# Mutating a nanobody against an ArpU family transcriptional regulator

Target, from the Bacillus cereus group (possibly one domain of the regulator): MERQLTLLPAIDDKKVQKDLLDEDERKIVERKFLTNERVKDSDVYHDLLLKKTYFYEKKQSAVKLIATALGII

Starting nanobody: QVQLQESGGGLVQAGGSLRLSCAGSGRTDGIVLTAWFRQAPGKEREFVSSISKGGSFTVYRDSVKGRFTIARDNAANAVYLQMNSLKPEDTAVYYCAALSREELRYYWGQGTQVTVSS

Here is the predicted structure of the unmutated complex.
Amino acid sequence: MERQLTLLPAIDDKKVQKDLLDEDERKIVERKFLTNERVKDSDVYHDLLLKKTYFYEKKQSAVKLIATALGII
Amino acid sequence: QVQLQESGGGLVQAGGSLRLSCAGSGRTDGIVLTAWFRQAPGKEREFVSSISKGGSFTVYRDSVKGRFTIARDNAANAVYLQMNSLKPEDTAVYYCAALSREELRYYWGQGTQVTVSS
């Protein structure tokens, strides 16, 4: 959890979004992490018309890719 | 599978420069990131720098910022690490690593020795 908060500046970087993430990963990152308000995961996957399991797989992939690119993991 | 071959290591005096190369071959279509790591004797391997497949996103560990530059040549399928202002603490085996999107894991080269003398 705390290490994921360290990722917020990188998540906000459009180069990271463009070069590292696929379309669904970008949409999740934009809706969940790049806002000043807390957003429920269910609001995100309902709005994006994604199945719950697929949403969590993509969210996890996005976080892992960014952390790996930053040398954190 | 992707195969990586590092080159360009050697012995250099403090303050000097070296350029490391990482040539990729085999299946490269699933690689989203290439990184350099280093490992000094008796220490854990540590991240040095990374560059995305598109080349627009780069990361450096703090201790090398301003001295090292990572670059990508997509025509040559190669990634370079230009190391300037080298210090004895930069002495290590340097490894190139390629991140597979599908497997979410690194594939590693064999490493190249960099030795920086006083």

The site on the target is mostly helical. It combines nonpolar residues (Ala10, Val16, Leu20, Leu65, Ala69, Leu70) with acidic Asp19 and Glu25, basic Lys15, Lys58 and Lys64, and polar Ser61 and Thr68. Target loops add Leu21, Asp22 and Gly71.

Every structure and binding outcome here is computed, not measured. Each mutant is compared with the baseline, the best design so far. Numbering is sequential along each chain and follows no antibody scheme.

## 1. L33F+S52L

Q: What happens with L33F+S52L, in the nanobody's CDR1 and CDR2 loops?

A: Predicted binding is much weaker. In the baseline, binder Leu33 rests against target Ala69, and binder Ser52 hydrogen-bonds to target Asp19. Both replacements add bulk, and one removes a hydroxyl, but the mutant cannot be placed reliably and this pair alone singles out neither.

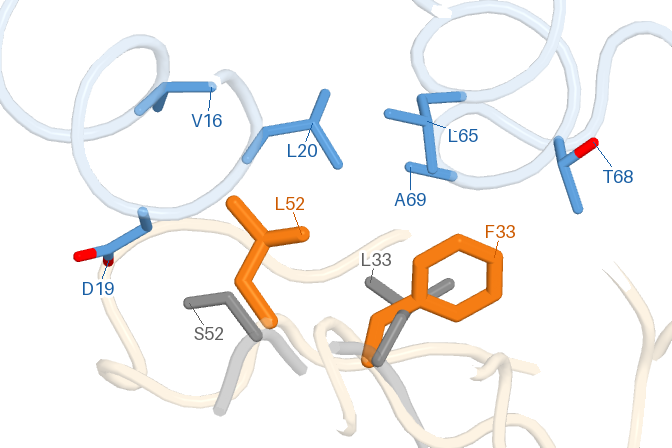
L33F+S52L near target Asp19 and Ala69, with old side chains in gray, new ones in orange and target residues in blue. The close-ups each come from a single predicted structure, whose polar contacts are dashed; some don't hold up in repeat predictions, and the text doesn't count them.

## 2. V32S+Y106F

Q: How does V32S+Y106F, in CDR1 and CDR3, fare?

A: It is computed to be strongly unfavorable. Binder Val32 and Tyr106 originally touch target Leu20 and Thr68, respectively. Losing valine's nonpolar surface or tyrosine's hydroxyl could matter, though no dependable complex emerges to show which.

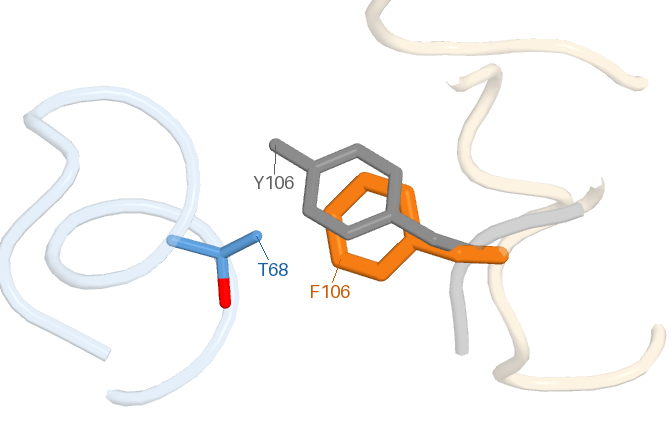
Y106F beside target Thr68, with the mutant overlaid on the baseline pose.

## 3. S50Y+V59T

Q: What does S50Y+V59T do in CDR2?

A: The predicted effect is sharply negative, and the mutant's placement is uncertain. In the baseline, binder Ser50 hydrogen-bonds to the backbone of target Ala69, while binder Val59 meets target Leu70. Tyrosine may be too large for the first role, or threonine too polar for the second.

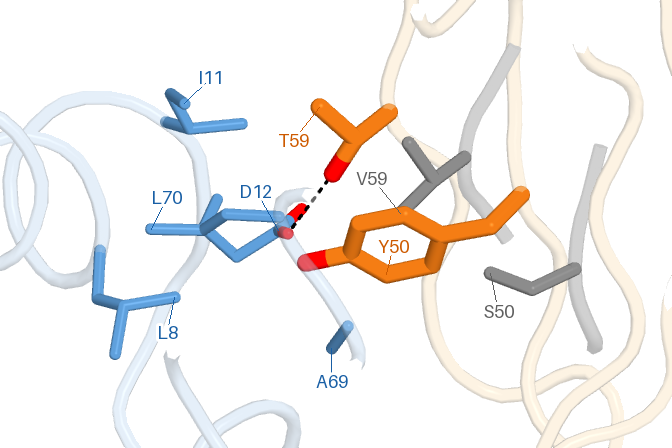
S50Y+V59T near target Ala69 and Leu70.

## 4. G55P+S56T

Q: What about the adjacent CDR2 mutations G55P+S56T?

A: Predicted binding is essentially unchanged, so the baseline stays. Binder Pro55, like glycine, only grazes target Asp19. Binder Thr56 keeps serine's hydrogen bonds to that aspartate and adds one to the backbone of target Lys15, without evident benefit.

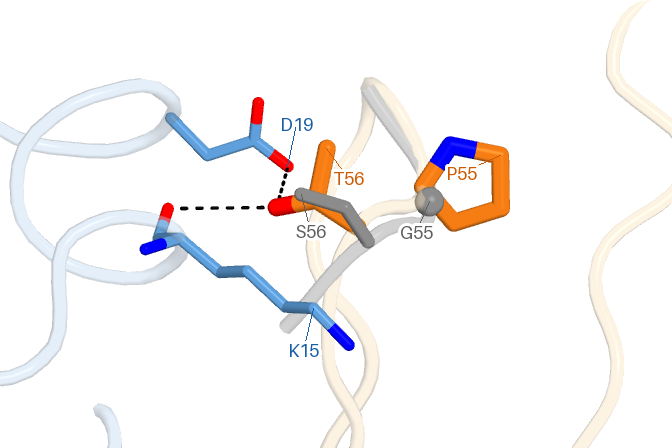
G55P+S56T with target Lys15 and Asp19.

## 5. S52T+F57L

Q: How does S52T+F57L, also in CDR2, compare?

A: Predicted binding is improved, and this mutant becomes the baseline. Binder Thr52 retains the hydrogen bond to target Asp19 and, with an extra methyl group, also reaches target Leu20. Binder Leu57 keeps phenylalanine's contact with target Val16 but gives up Ala69.

Elsewhere, the backbone of binder Gly54 gains a hydrogen bond to target Asp19, while binder Ser56 and Arg101 newly touch target Val16 and Leu21, respectively. The loop may settle more snugly, but neither mutation can take the credit alone.

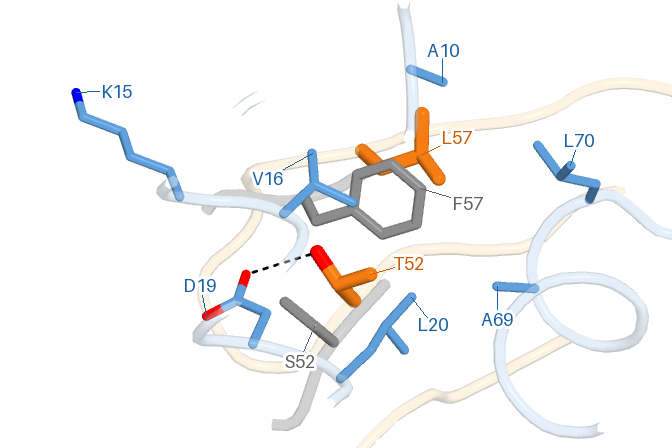
S52T+F57L near target Val16, Asp19, Leu20 and Ala69.

## 6. L33F+G55A

Q: What follows from L33F+G55A, in CDR1 and CDR2?

A: The pair is predicted to be highly deleterious. Binder Phe33 touches target Thr68 and Ala69, as leucine does in the baseline, and binder position 55 still only brushes target Asp19. These contacts do not explain the loss.

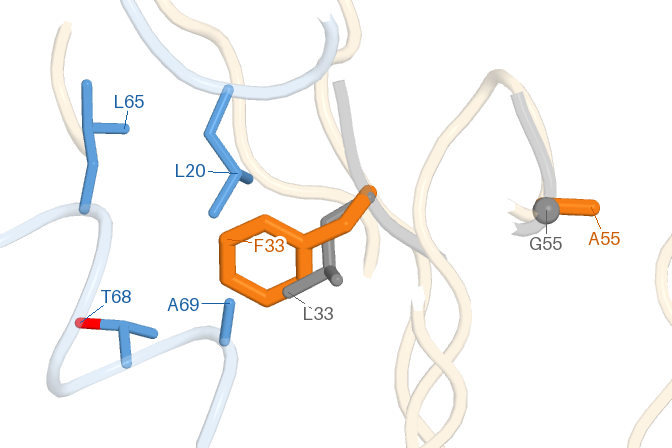
L33F+G55A with target Leu20, Leu65, Thr68 and Ala69.

## 7. D29S+L33G

Q: What is the effect of D29S+L33G in CDR1?

A: Predicted binding is reduced. Binder position 29 has no consistent target contact either way, while Gly33 loses leucine's packing against target Thr68 and Ala69. Binder Arg101 also shifts from target Leu21 to Leu65. The missing leucine side chain is a plausible cause, though it is not isolated here.

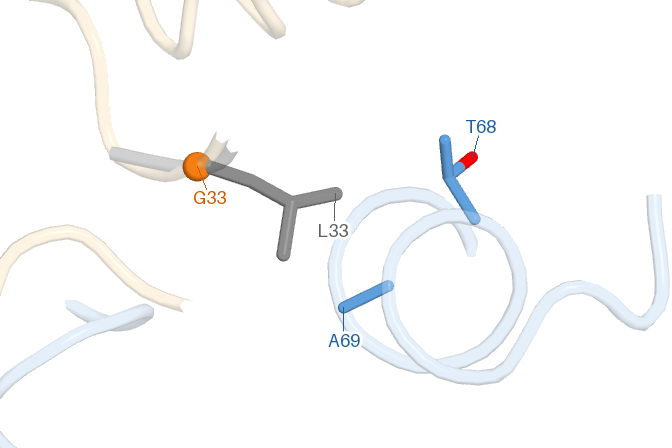
L33G beside target Thr68 and Ala69.

## 8. S50N+L57R

Q: How does the design respond to S50N+L57R in CDR2?

A: Predicted binding is far weaker. The hydrogen bond from binder position 50 moves from the backbone of target Ala69 to that of Thr68, and binder position 57 leaves target Val16 for Leu70. The binder's framework Phe47 loses target Gly71, and its Arg101 loses a hydrogen bond to the backbone of target Leu20. Together, these changes suggest that the larger side chains unseat the nanobody.

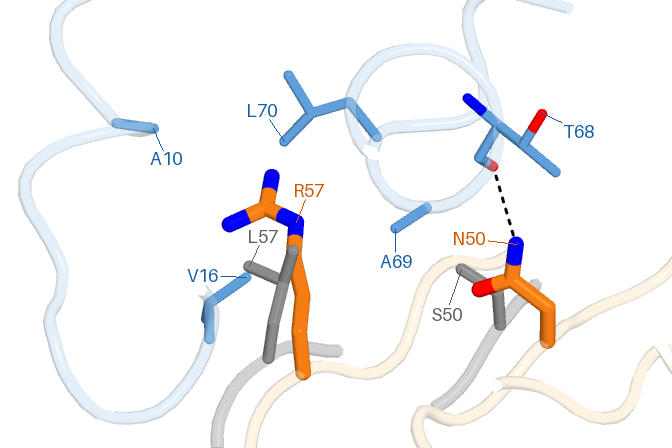
S50N+L57R near target Val16, Thr68, Ala69 and Leu70.

## 9. T52Q+S56G

Q: What comes of T52Q+S56G in the same loop?

A: This mutant is computed to be very unfavorable, with no trustworthy bound arrangement. The hydroxyls of binder Thr52 and Ser56 both hydrogen-bond to target Asp19 in the baseline. Removing both may leave that carboxylate without well-placed partners.

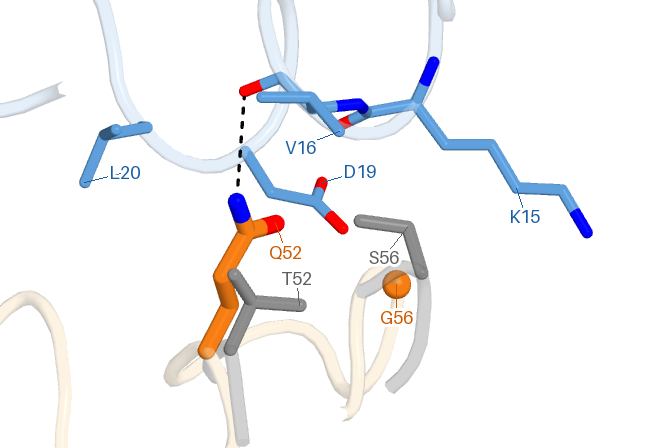
T52Q+S56G with target Lys15, Val16, Asp19 and Leu20.

## 10. L33F

Q: What does the CDR1 mutation L33F do alone?

A: Its predicted effect is strongly negative. Binder Phe33 keeps target Thr68 and Ala69 and even adds Leu20, so lost packing at this position is no explanation. The rigid ring may fit less well than leucine, and it could account for the earlier losses involving L33F.

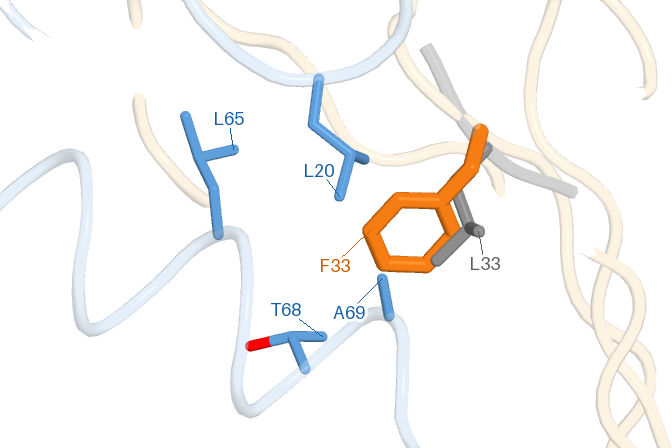
L33F among target Leu20, Leu65, Thr68 and Ala69.

## 11. T52L

Q: How does T52L fare in CDR2?

A: It is predicted to be about neutral, and the baseline keeps threonine. Binder Leu52 loses the hydrogen bond to target Asp19 but still lies against Asp19 and Leu20, while binder Ser56 gains packing on the aspartate. That hydrogen bond therefore appears dispensable when the surrounding contacts hold.

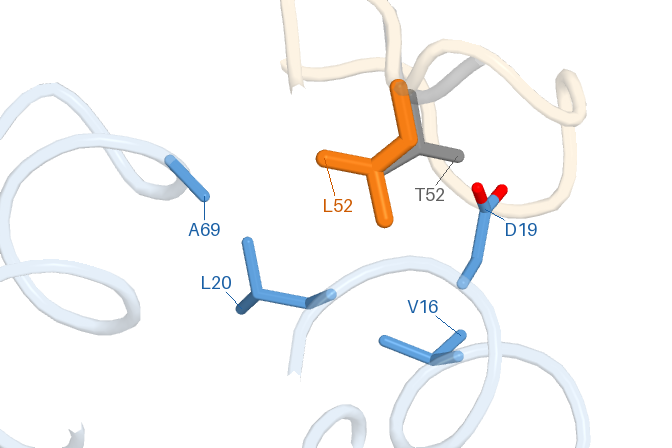
T52L near target Asp19 and Leu20.

## 12. R101V+L104Q

Q: What happens with R101V+L104Q in CDR3?

A: Predicted binding is greatly reduced. In the baseline, binder Arg101 forms salt bridges with target Asp22 and Glu25, and binder Leu104 lies against target Ser61, Lys64 and Leu65. Valine removes the charge and glutamine makes a nonpolar side chain polar. Either could hurt, but the mutant yields no convincing complex to inspect.

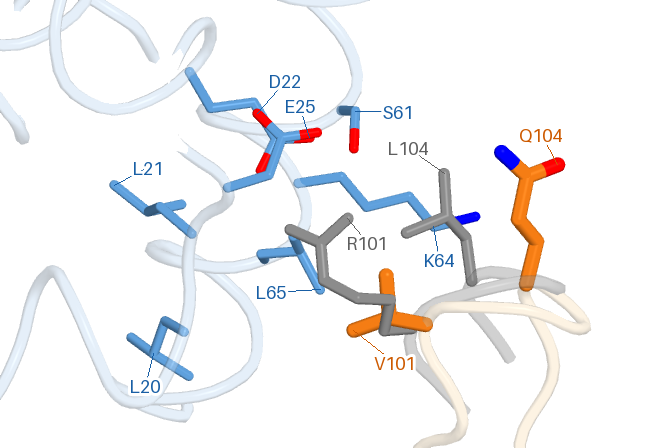
R101V+L104Q overlaid on the baseline pose, near target Asp22, Glu25, Lys64 and Leu65.

## 13. L33F+G55L

Q: Where does L33F+G55L, in CDR1 and CDR2, leave the design?

A: Predicted binding is much weaker. Binder Phe33 again adds target Leu20 to Thr68 and Ala69, while binder Leu55, like glycine, hardly reaches target Asp19. Since L33F alone causes a large predicted loss, this says little about G55L.

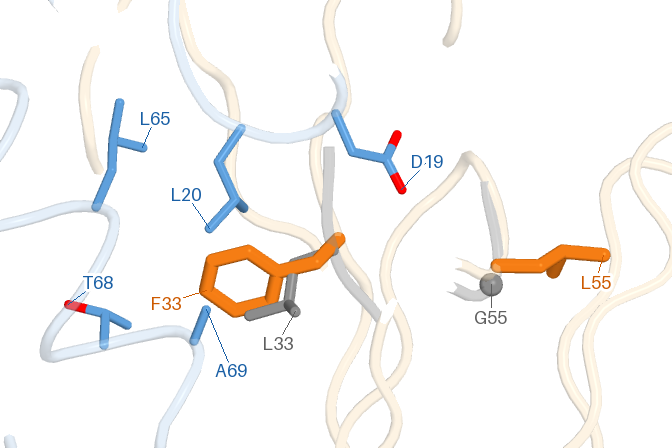
L33F+G55L with target Asp19, Leu20, Thr68 and Ala69.

## 14. G54R+R101F

Q: What results from G54R+R101F, in CDR2 and CDR3?

A: The combination is predicted to be severely deleterious, and its position on the target is unresolved. Phenylalanine cannot reproduce the salt bridges from binder Arg101 to target Asp22 and Glu25. Replacing binder Gly54 might also disturb its backbone hydrogen bond to target Asp19.

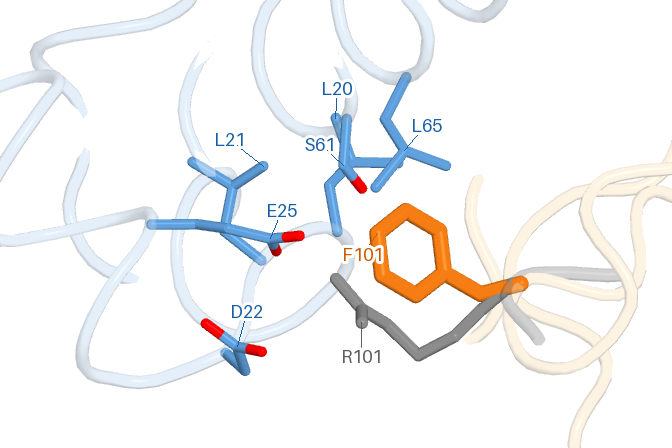
R101F overlaid on the baseline pose, near target Leu20, Asp22 and Glu25.

## 15. G54K+R101K

Q: What about lysine at both positions, G54K+R101K?

A: The predicted effect is large and negative. Binder Lys101 still bonds to target Glu25 and the Leu20 backbone, but loses Asp22 and trades Leu21 for Leu65. Binder position 54 now hydrogen-bonds to the backbone of target Lys18 instead of to Asp19. Binder Leu33 and Ser56 also lose target Thr68 and Val16, respectively. Arginine's broad charged group may span the two acids better, although G54K could also be responsible.

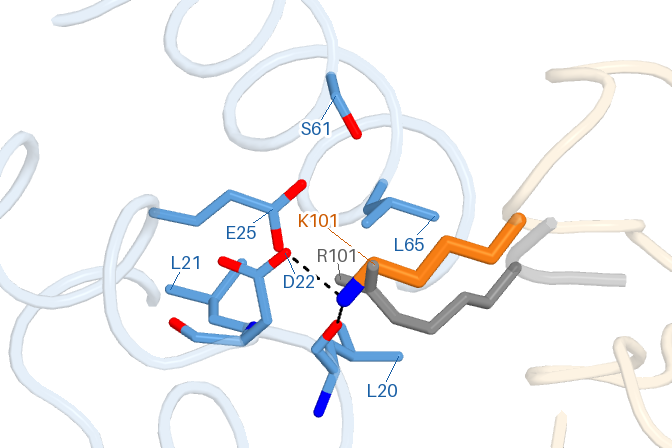
R101K with target Leu20, Asp22, Glu25 and Leu65.

## 16. L99F

Q: What does L99F do in CDR3?

A: Predicted binding is stronger, and the mutation joins the baseline. Where binder Leu99 touches only target Thr68, Phe99 also covers Lys64 and Leu65. Binder Ser56 gains packing on target Asp19, binder Thr52 loses target Leu20, and binder Arg101 moves from target Leu21 to Leu65. The ring's wider coverage of the helix probably explains the gain.

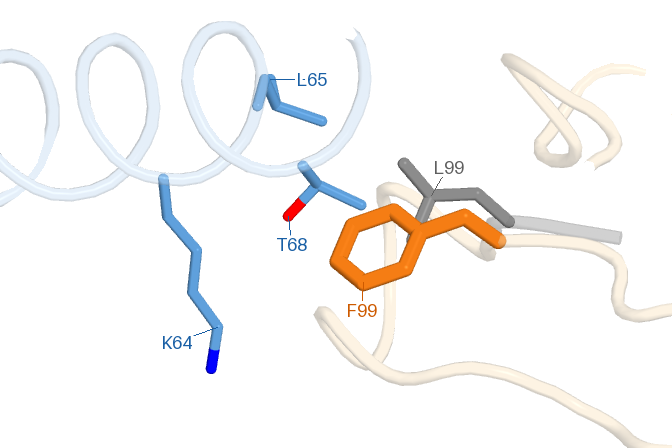
L99F against target Lys64, Leu65 and Thr68.

## The resulting design

The best design carries S52T+F57L+L99F: QVQLQESGGGLVQAGGSLRLSCAGSGRTDGIVLTAWFRQAPGKEREFVSSITKGGSLTVYRDSVKGRFTIARDNAANAVYLQMNSLKPEDTAVYYCAAFSREELRYYWGQGTQVTVSS

Its predicted binding is far stronger than the starting nanobody's, with moderate confidence in the modelled interface.

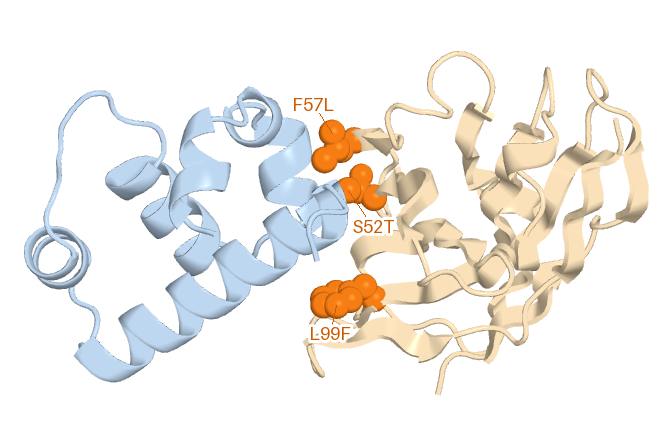
The whole final complex, with the target in pale blue, the binder in pale orange and the S52T+F57L+L99F side chains as orange spheres.

## What does this target want from a binder?

The predictions favor a CDR2 that surrounds target Asp19 with hydrogen bonds, from the backbone of binder positions 54 to 56 and a hydroxyl at 56. Binder Thr52 and Leu57 are favored as a pair, though leucine at 52 does about as well. Small, polar Ser50 in the binder appears suited to the backbone of target Ala69.

In CDR3, they favor an aromatic Phe99 over target Lys64, Leu65 and Thr68, and keeping binder Arg101 to bridge target Asp22 and Glu25. The binder's Val32, Leu33, Phe47, Val59, Leu104 and Tyr106 supply further, largely nonpolar packing.

The clearest thing to avoid is phenylalanine at binder position 33. On the less direct evidence of paired mutations, the predictions also disfavor glycine there, larger side chains at 50, replacing Arg101, and removing the hydroxyls at 52 and 56 together.